# Fitting a helical binder to a DUF1579 protein

How does a small protein grip a surface where oily side chains lie among charges and exposed backbone? Covering the oily parts releases water, but each polar group buried along the way needs a new partner. That is our problem on this DUF1579 domain-containing protein from Deinococcus.

Here is the target: MSEHDFDFLHGNWVIQNRRLRDRLVGSQDWEEFQTVARVRPALGSLGNVEDINRPDGTPLGLTVRAFERAAQRWTIQWIGASDGAFQSPMTGTFTAGVGTFYGDDEWKGQPCRCRFTWQVLSPSEAHWEQALSTDGGVGWETNWTMDFRRSGSRA

And here is the starting 70-residue minibinder: NARARAYEAAMLLSRFIQEEIEKHEGPLDEDFRERLIRLAREHMDKNGFGDVTQEDIELMVDSALAMALQ

The predicted pose of the binder on its target:
């Protein structure tokens, strides 16, 4: 783990999204959609900002990531374009090429634990997943995946 | 394992390209782009990542140059 753990993510990406329409009910009803992302370094070496849009340029949100040297961990936070609201932070690190991040969340009034998982497949491909648990991390339901493909185009 | 190796390759390539752009004196032009691609290929080969494709190297270079020119 280090402040360079997300260096692979710098640049421009096209993202294939799959997301469950209803969570924590055993549904298999997935929607699919494309997004684009631009990820720039920030705070010198300590962080980055991801600007996420629809392919037509409509803003969707920002993701801010920062490495806290004293704690030796990352914090990740989403800010939605619809209202500017900061969502609850996710914290974690990379170990053996896999990034794992946790936070507390709630879905339709039900408390749950949230997990992000990052996997890097090549310099041009990465995979991200979100999962929720209602039993303290024993069982997990994946409800959103993103397949990142690097773009050489200016965003 | 394969994930750790892929992660290592992506990190190594990204850092090399960023460092070369930062230290470059002069325009970020086609001559520099061609040299950066060649240097990145050599760097990846030297460090045991000869299986990283030329396409991936060119794509990461072009993405980094696009960001630097904004």
């Amino acid at each position: 783990m280090s402040e360079h753990d997300f260096d692979f993510l710098h640049g421009n990406w096209v993202i294939q999204n799959r997301r469950l329409r209803d969570r924590l009910v055993g549904s298999q009803d997935w929607e699919e959609f494309q997004t684009v992302a631009r990820v720039r370094p920030a705070l010198g070496s300590l962080g980055n900002v991801e600007d996420i849009n629809r392919p037509d340029g409509t803003p969707l949100g920002l993701t801010v990531r920062a490495f806290e040297r004293a704690a030796q961990r990352w914090t990740i936070q989403w800010i939605g374009a619809s209202d500017g609201a900061f969502q609850s932070p996710m914290t974690g690190t990379f170990t053996a090429g896999v990034g794992t991040f946790y936070g507390d969340d709630e879905w339709k009034g039900q408390p749950c634990r949230c997990r992000f998982t990052w996997q890097v497949l090549s310099p041009s491909e990465a995979h991200w997943e979100q999962a929720l648990s209602t039993d303290g991390g024993v069982g997990w339901e994946t409800n959103w995946t993103m397949d990142f493909r690097r773009s050489g185009s200016r965003a | 394992n394969a994930r750790a190796r892929a992660y290592e390759a992506a990190m190594l390539l990204s850092r090399f390209i960023q460092e070369e752009i930062e230290k470059h004196e002069g325009p970020l032009d086609e001559d520099f782009r061609e040299r950066l691609i060649r240097l990145a290929r050599e760097h990846m080969d030297k460090n045991g990542f000869g299986d990283v494709t030329q396409e991936d190297i060119e794509l990461m270079v072009d993405s980094a140059l696009a960001m630097a020119l904004q």

The binder faces the target mainly with helices 1 and 3. All structures and outcomes here are computed, so treat them as plausible predictions that no measurement has checked. Each candidate adds mutations to the baseline, our best binder so far.

## Helix 1 and the target's proline loop

We begin with p.Ala10Glu, and the predicted outcome against the baseline is a large loss. On helix 1, Ala10 just grazes target Phe8, Val120, Ser122 and Pro123. With glutamate, no reliable bound arrangement emerges. Probably this largely nonpolar spot lacks room for a longer side chain, let alone a charged one.

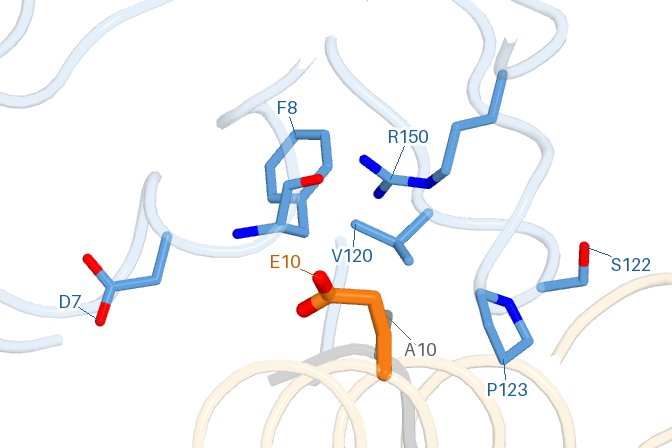
Here is p.Ala10Glu near target Phe8, Val120 and Pro123, with the old side chain gray, the new one orange and target residues blue. Only one of the repeated predictions is pictured each time, with dashes for its possible hydrogen bonds; only those that persist from model to model count as bonds in the text.

If p.Ser14Phe + p.Asp56Tyr is tested, it should come out far behind the baseline. Binder Ser14 hydrogen-bonds to the backbone of target Asp7, and Asp56, on helix 3, to target Ser124. With aromatic rings replacing both, the binder cannot be placed confidently. Either ring could be responsible.

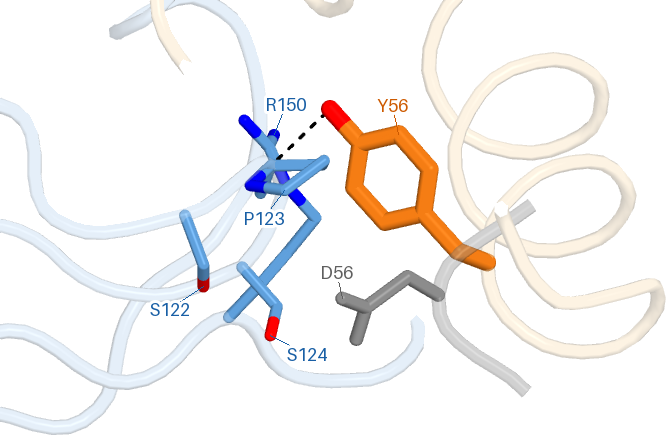
We see p.Asp56Tyr beside target Pro123 and Ser124.

For p.Leu59Tyr + p.Met60Asn, essentially no effect on affinity is expected. On helix 3, Asn60 keeps methionine's neighbours and adds hydrogen bonds to target Ser124, Arg150 and the Pro123 backbone. Tyr59, however, largely gives up leucine's packing against target Arg150 and Ser151. The changes may cancel, and we keep neither.

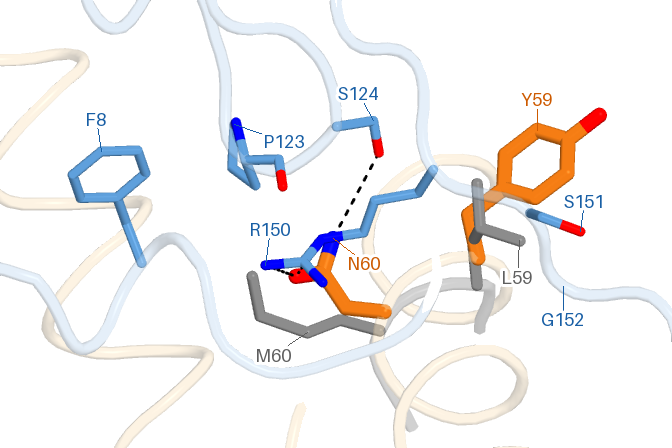
This is p.Leu59Tyr + p.Met60Asn with target Pro123, Ser124 and Arg150.

Carrying p.Ala10Leu + p.Ser14Phe, the binder is predicted to attach far less firmly. Two small helix 1 residues, one near target Pro123 and one bonded to target Asp7, become bulky, and no convincing complex forms. Crowding is plausible, though we cannot divide the blame.

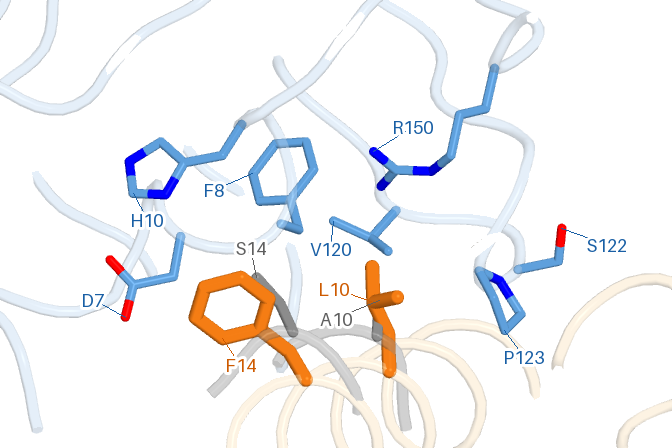
Target Asp7, Phe8 and Pro123 accompany p.Ala10Leu + p.Ser14Phe.

## Helix 3 and the target's arginines

The computed outcome for p.Met60Tyr + p.Ala66Glu is a wash. Binder Tyr60 stays against target Arg150, trading contact with Pro123 for a hydrogen bond to the Asp7 backbone. Position 66 leaves target Arg154 and bonds to Asn12. Meanwhile binder Tyr7 loses a hydrogen bond to target Asp5, perhaps offsetting those additions. The baseline stays.

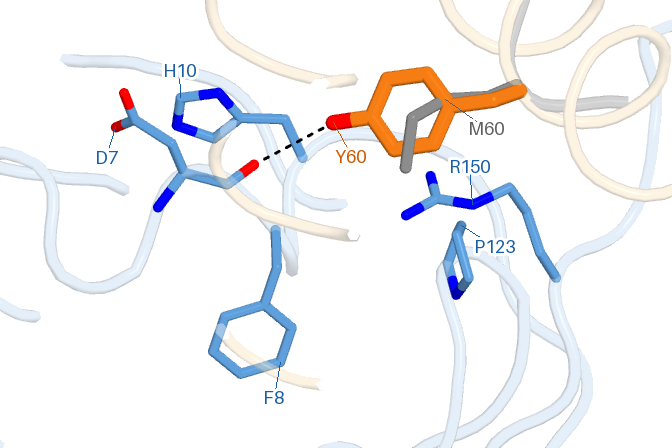
We see p.Met60Tyr among target Asp7, Pro123 and Arg150.

Put to the test, p.Met11Ala + p.Met67Gln should finish ahead of the baseline. Near the end of helix 3, Met67 lies against target Gly11 and Arg40. Glutamine keeps the Arg40 contact and hydrogen-bonds to the target's Val39 backbone, a natural partner for an amide. On helix 1, Ala11 gives up contact with target His4. Elsewhere, target Arg154 gains a salt bridge with binder Glu30 but also nears the like-charged binder Arg33. We cannot credit either mutation alone, and both go forward.

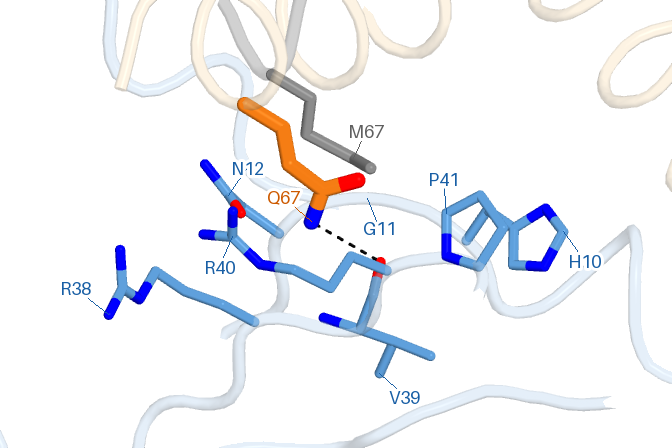
This view shows p.Met67Gln with target Gly11, Val39 and Arg40.

The expected effect of p.Leu59Val + p.Ser63Asp on affinity is beneficial. Binder Ser63 bonds to the backbones of target Asn12 and Ser151. Aspartate keeps the first bond, adds one to the Asn12 side chain and forms a salt bridge with target Arg150. Binder Val59 extends leucine's contact with Arg150 to target Gly152 and Ser153. Charge pairing is an attractive explanation, but valine may contribute too. Both join the baseline.

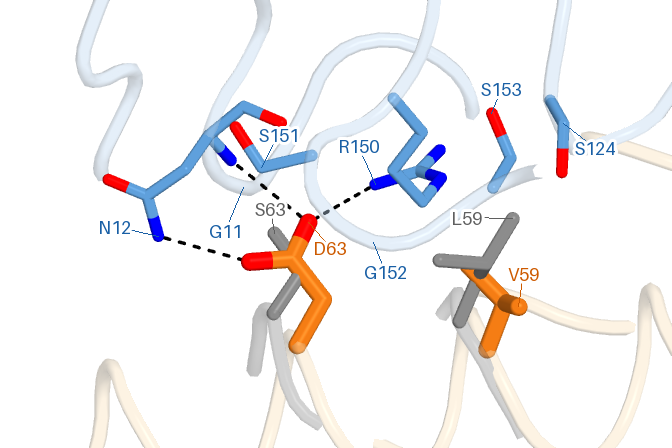
Here p.Leu59Val + p.Ser63Asp appears with target Asn12, Arg150 and Gly152.

With p.Arg15Lys + p.Asp63Ile, we predict a much weaker hold. Binder Arg15, on helix 1, rests against target His4, and lysine preserves its charge. Isoleucine, though, cannot supply aspartate's salt bridge or side-chain hydrogen bonds, making it the likelier culprit. There is no trustworthy complex to inspect.

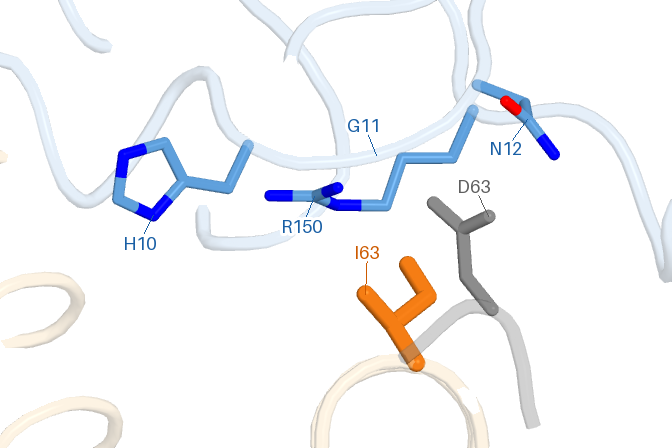
Target Gly11, Asn12 and Arg150 are drawn around p.Asp63Ile.

For p.Ala10Leu + p.Glu55Asp, the modelled result is a heavy loss. In this baseline Ala10 sits against target Pro123, while Glu55, on helix 3, only brushes target Arg154. The candidate finds no dependable placement, which again suggests too much bulk at position 10.

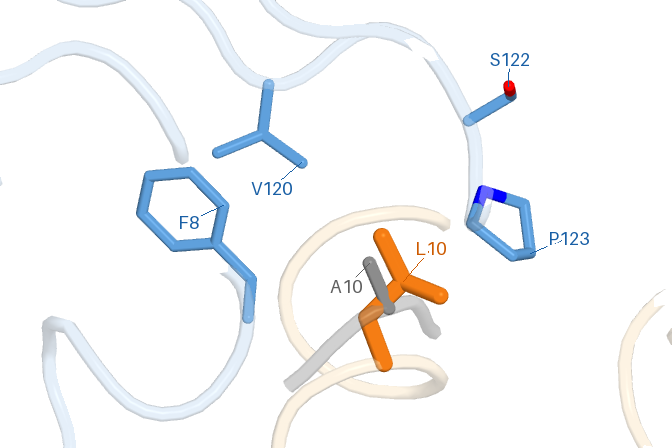
We see p.Ala10Leu near target Phe8, Val120 and Pro123.

## The binder's loop and the flanking helices

Tested alone, p.Val52Leu should come out ahead of the baseline. This loop valine scarcely reaches target Pro123, whereas leucine, one carbon larger, settles against the ring. Better nonpolar contact is the likely reason. Binder Gln18 also gains contact with target Pro41, while binder Asp56 loses its bond to target Ser124. We carry Leu52 forward.

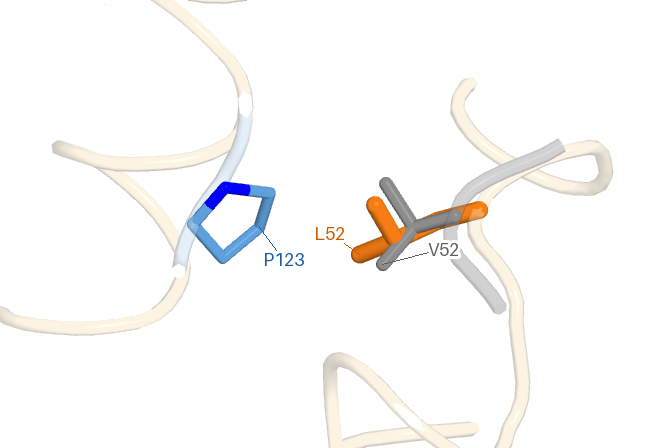
This is p.Val52Leu beside target Pro123.

The predicted effect of p.Val59Leu on affinity is detrimental. This reversal on helix 3 isolates position 59, yet both side chains touch target Arg150, Gly152 and Ser153. The contacts do not explain the preference, and valine stays.

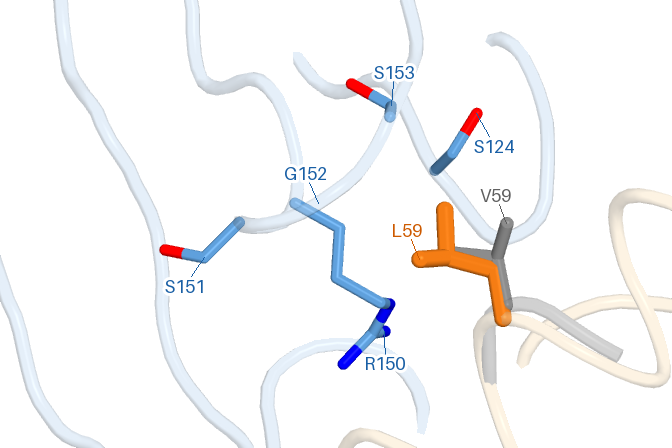
Here is p.Val59Leu with target Arg150, Gly152 and Ser153.

Carrying p.Ala6Gly + p.Ala10Lys, the binder is expected to attach much less firmly. These helix 1 alanines meet target Leu121 and Pro123, respectively, and without them the binder's placement becomes uncertain. Glycine may loosen the helix, and lysine may overfill position 10.

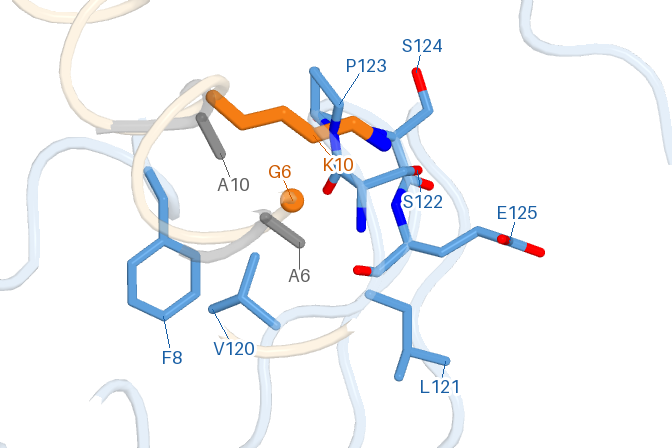
The p.Ala6Gly + p.Ala10Lys candidate is laid onto the baseline's pose near target Leu121 and Pro123.

## Along the two contact helices

Against the baseline, p.Ser14Ala + p.Gln67Ser is computed to be roughly a draw. Binder Ala14 still touches target Asp7, without serine's hydrogen bond. Position 67 leaves target Val39 and Arg40 to bond with Asn12, and binder Gln70 gains a bond to target Arg38. New bonds may compensate for old ones. We adopt neither mutation.

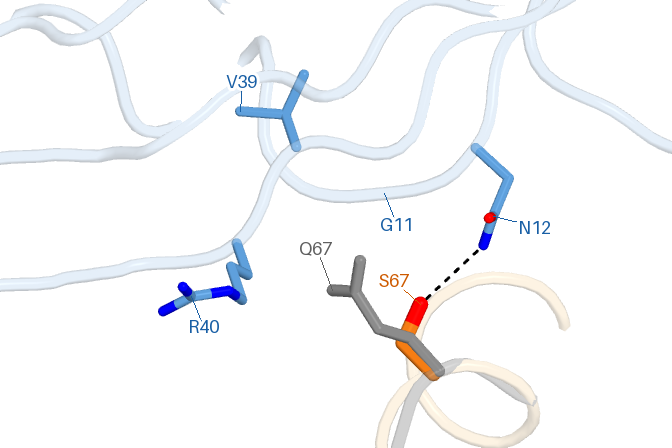
We see p.Gln67Ser among target Asn12, Val39 and Arg40.

In a test, p.Asp63Gln + p.Gln67His should trail the baseline by a wide margin. Binder Gln63 still hydrogen-bonds to target Arg150 but, being neutral, forms no salt bridge. His67 lacks glutamine's bond to the target's Val39 backbone, and binder Leu13 and Gln18 lose contacts too. The missing charge may matter, although this pair cannot isolate it.

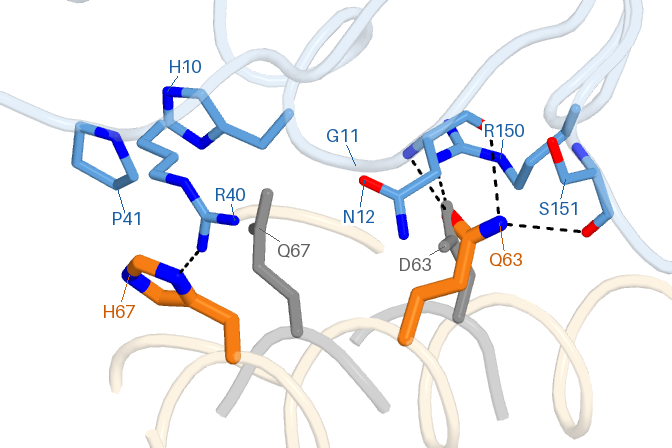
Target Asn12, Arg40 and Arg150 accompany p.Asp63Gln + p.Gln67His.

For p.Ala4Ser + p.Val59Ser, the expected effect on affinity is strongly detrimental. Ala4, early in helix 1, rests on target Ala96, and Val59 lies against target Arg150, Gly152 and Ser153. Both serines merely skim the surface. Apparently we surrender packing without gaining hydrogen bonds to the target.

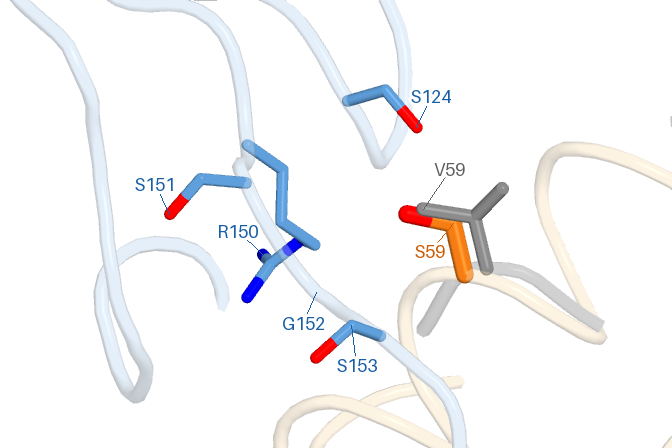
This view shows p.Val59Ser near target Arg150, Gly152 and Ser153.

With p.Ala6Leu + p.Arg15Ala, the modelled grip is far weaker. Despite its size, Leu6 makes only glancing contact with target Leu121, where alanine packs. Ala15 loses arginine's reach to target His4. Either change on helix 1 could account for the drop.

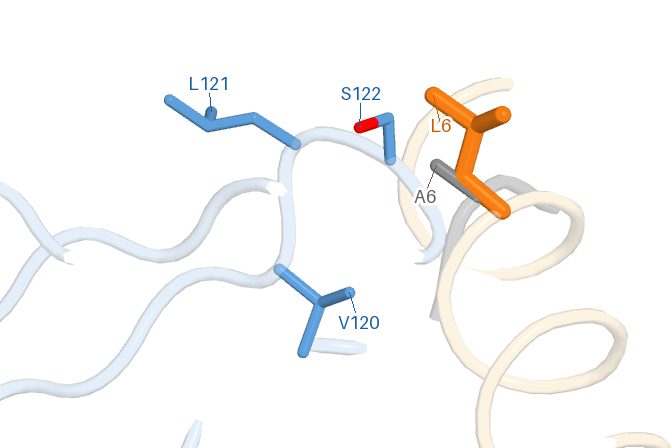
Here is p.Ala6Leu beside target Val120 and Leu121.

The predicted outcome for p.Met60Phe + p.Gln67Ser is a large loss. Binder Phe60 touches target Pro123 and Arg150, as methionine does. Ser67 again swaps target Val39 for Asn12, and binder Gln18 loses its hold on target His10 and Pro41. Serine here and a ring at position 60 are each tolerated in earlier pairings, so context seems to matter, and the contacts leave the cause unclear.

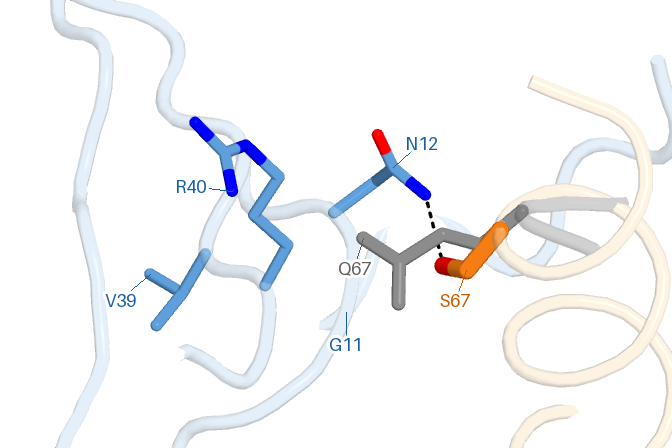
Target Asn12, Val39 and Arg40 are drawn with p.Gln67Ser.

If p.Asp63His is tested, it should fall far behind the baseline. It removes the carboxylate that engages target Asn12 and Arg150, and no credible complex remains. This single mutation suggests that aspartate's charge, its compact shape, or both are important.

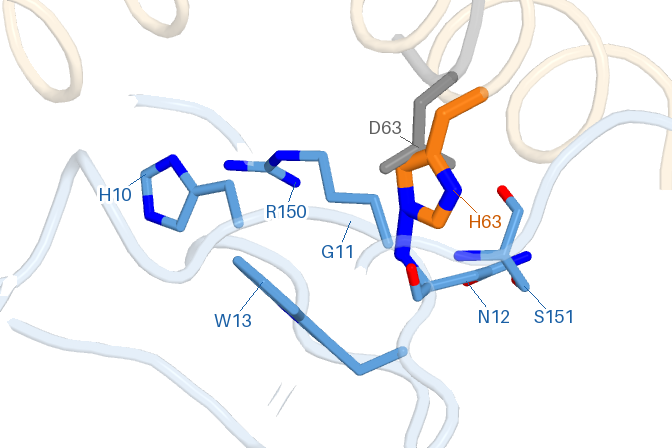
We see p.Asp63His near target Gly11, Asn12 and Arg150.

## The whole interface

The best design carries p.Met11Ala + p.Val52Leu + p.Leu59Val + p.Ser63Asp + p.Met67Gln. It is predicted to bind far better than the starting design, with a confidently modelled interface.

Its sequence is: NARARAYEAAALLSRFIQEEIEKHEGPLDEDFRERLIRLAREHMDKNGFGDLTQEDIEVMVDDALAQALQ

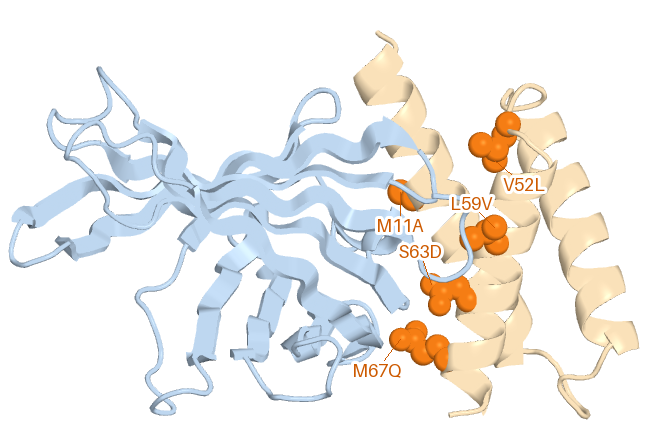
The final complex shows the target in pale blue, the binder in pale orange and the side chains changed from the start as orange spheres.

So what does this target want? On helix 3, the predictions favor aspartate at 63, facing target Arg150 and Asn12, and valine over leucine at 59. Glutamine at 67 reaches the target's Val39 backbone, though its benefit is seen only together with alanine at 11.

Around target Pro123, they favor close packing, with leucine at binder position 52 joining Ala10, Leu13, Asp56 and Met60. On helix 1, they favor retaining alanine at 10 and, on evidence from paired mutations only, at 4 and 6. Binder Tyr7 bonds to target Asp5 and nestles against Phe8, Phe94 and Val120. It looks like an anchor, but no candidate tests it.

The predictions argue against enlarging position 10 or replacing Asp63, and more tentatively against a ring at 14 or serine at 59. Overall, they favor small side chains where the helix lies close, a little more nonpolar reach from the loop, and a compact negative charge beside the target's Arg150.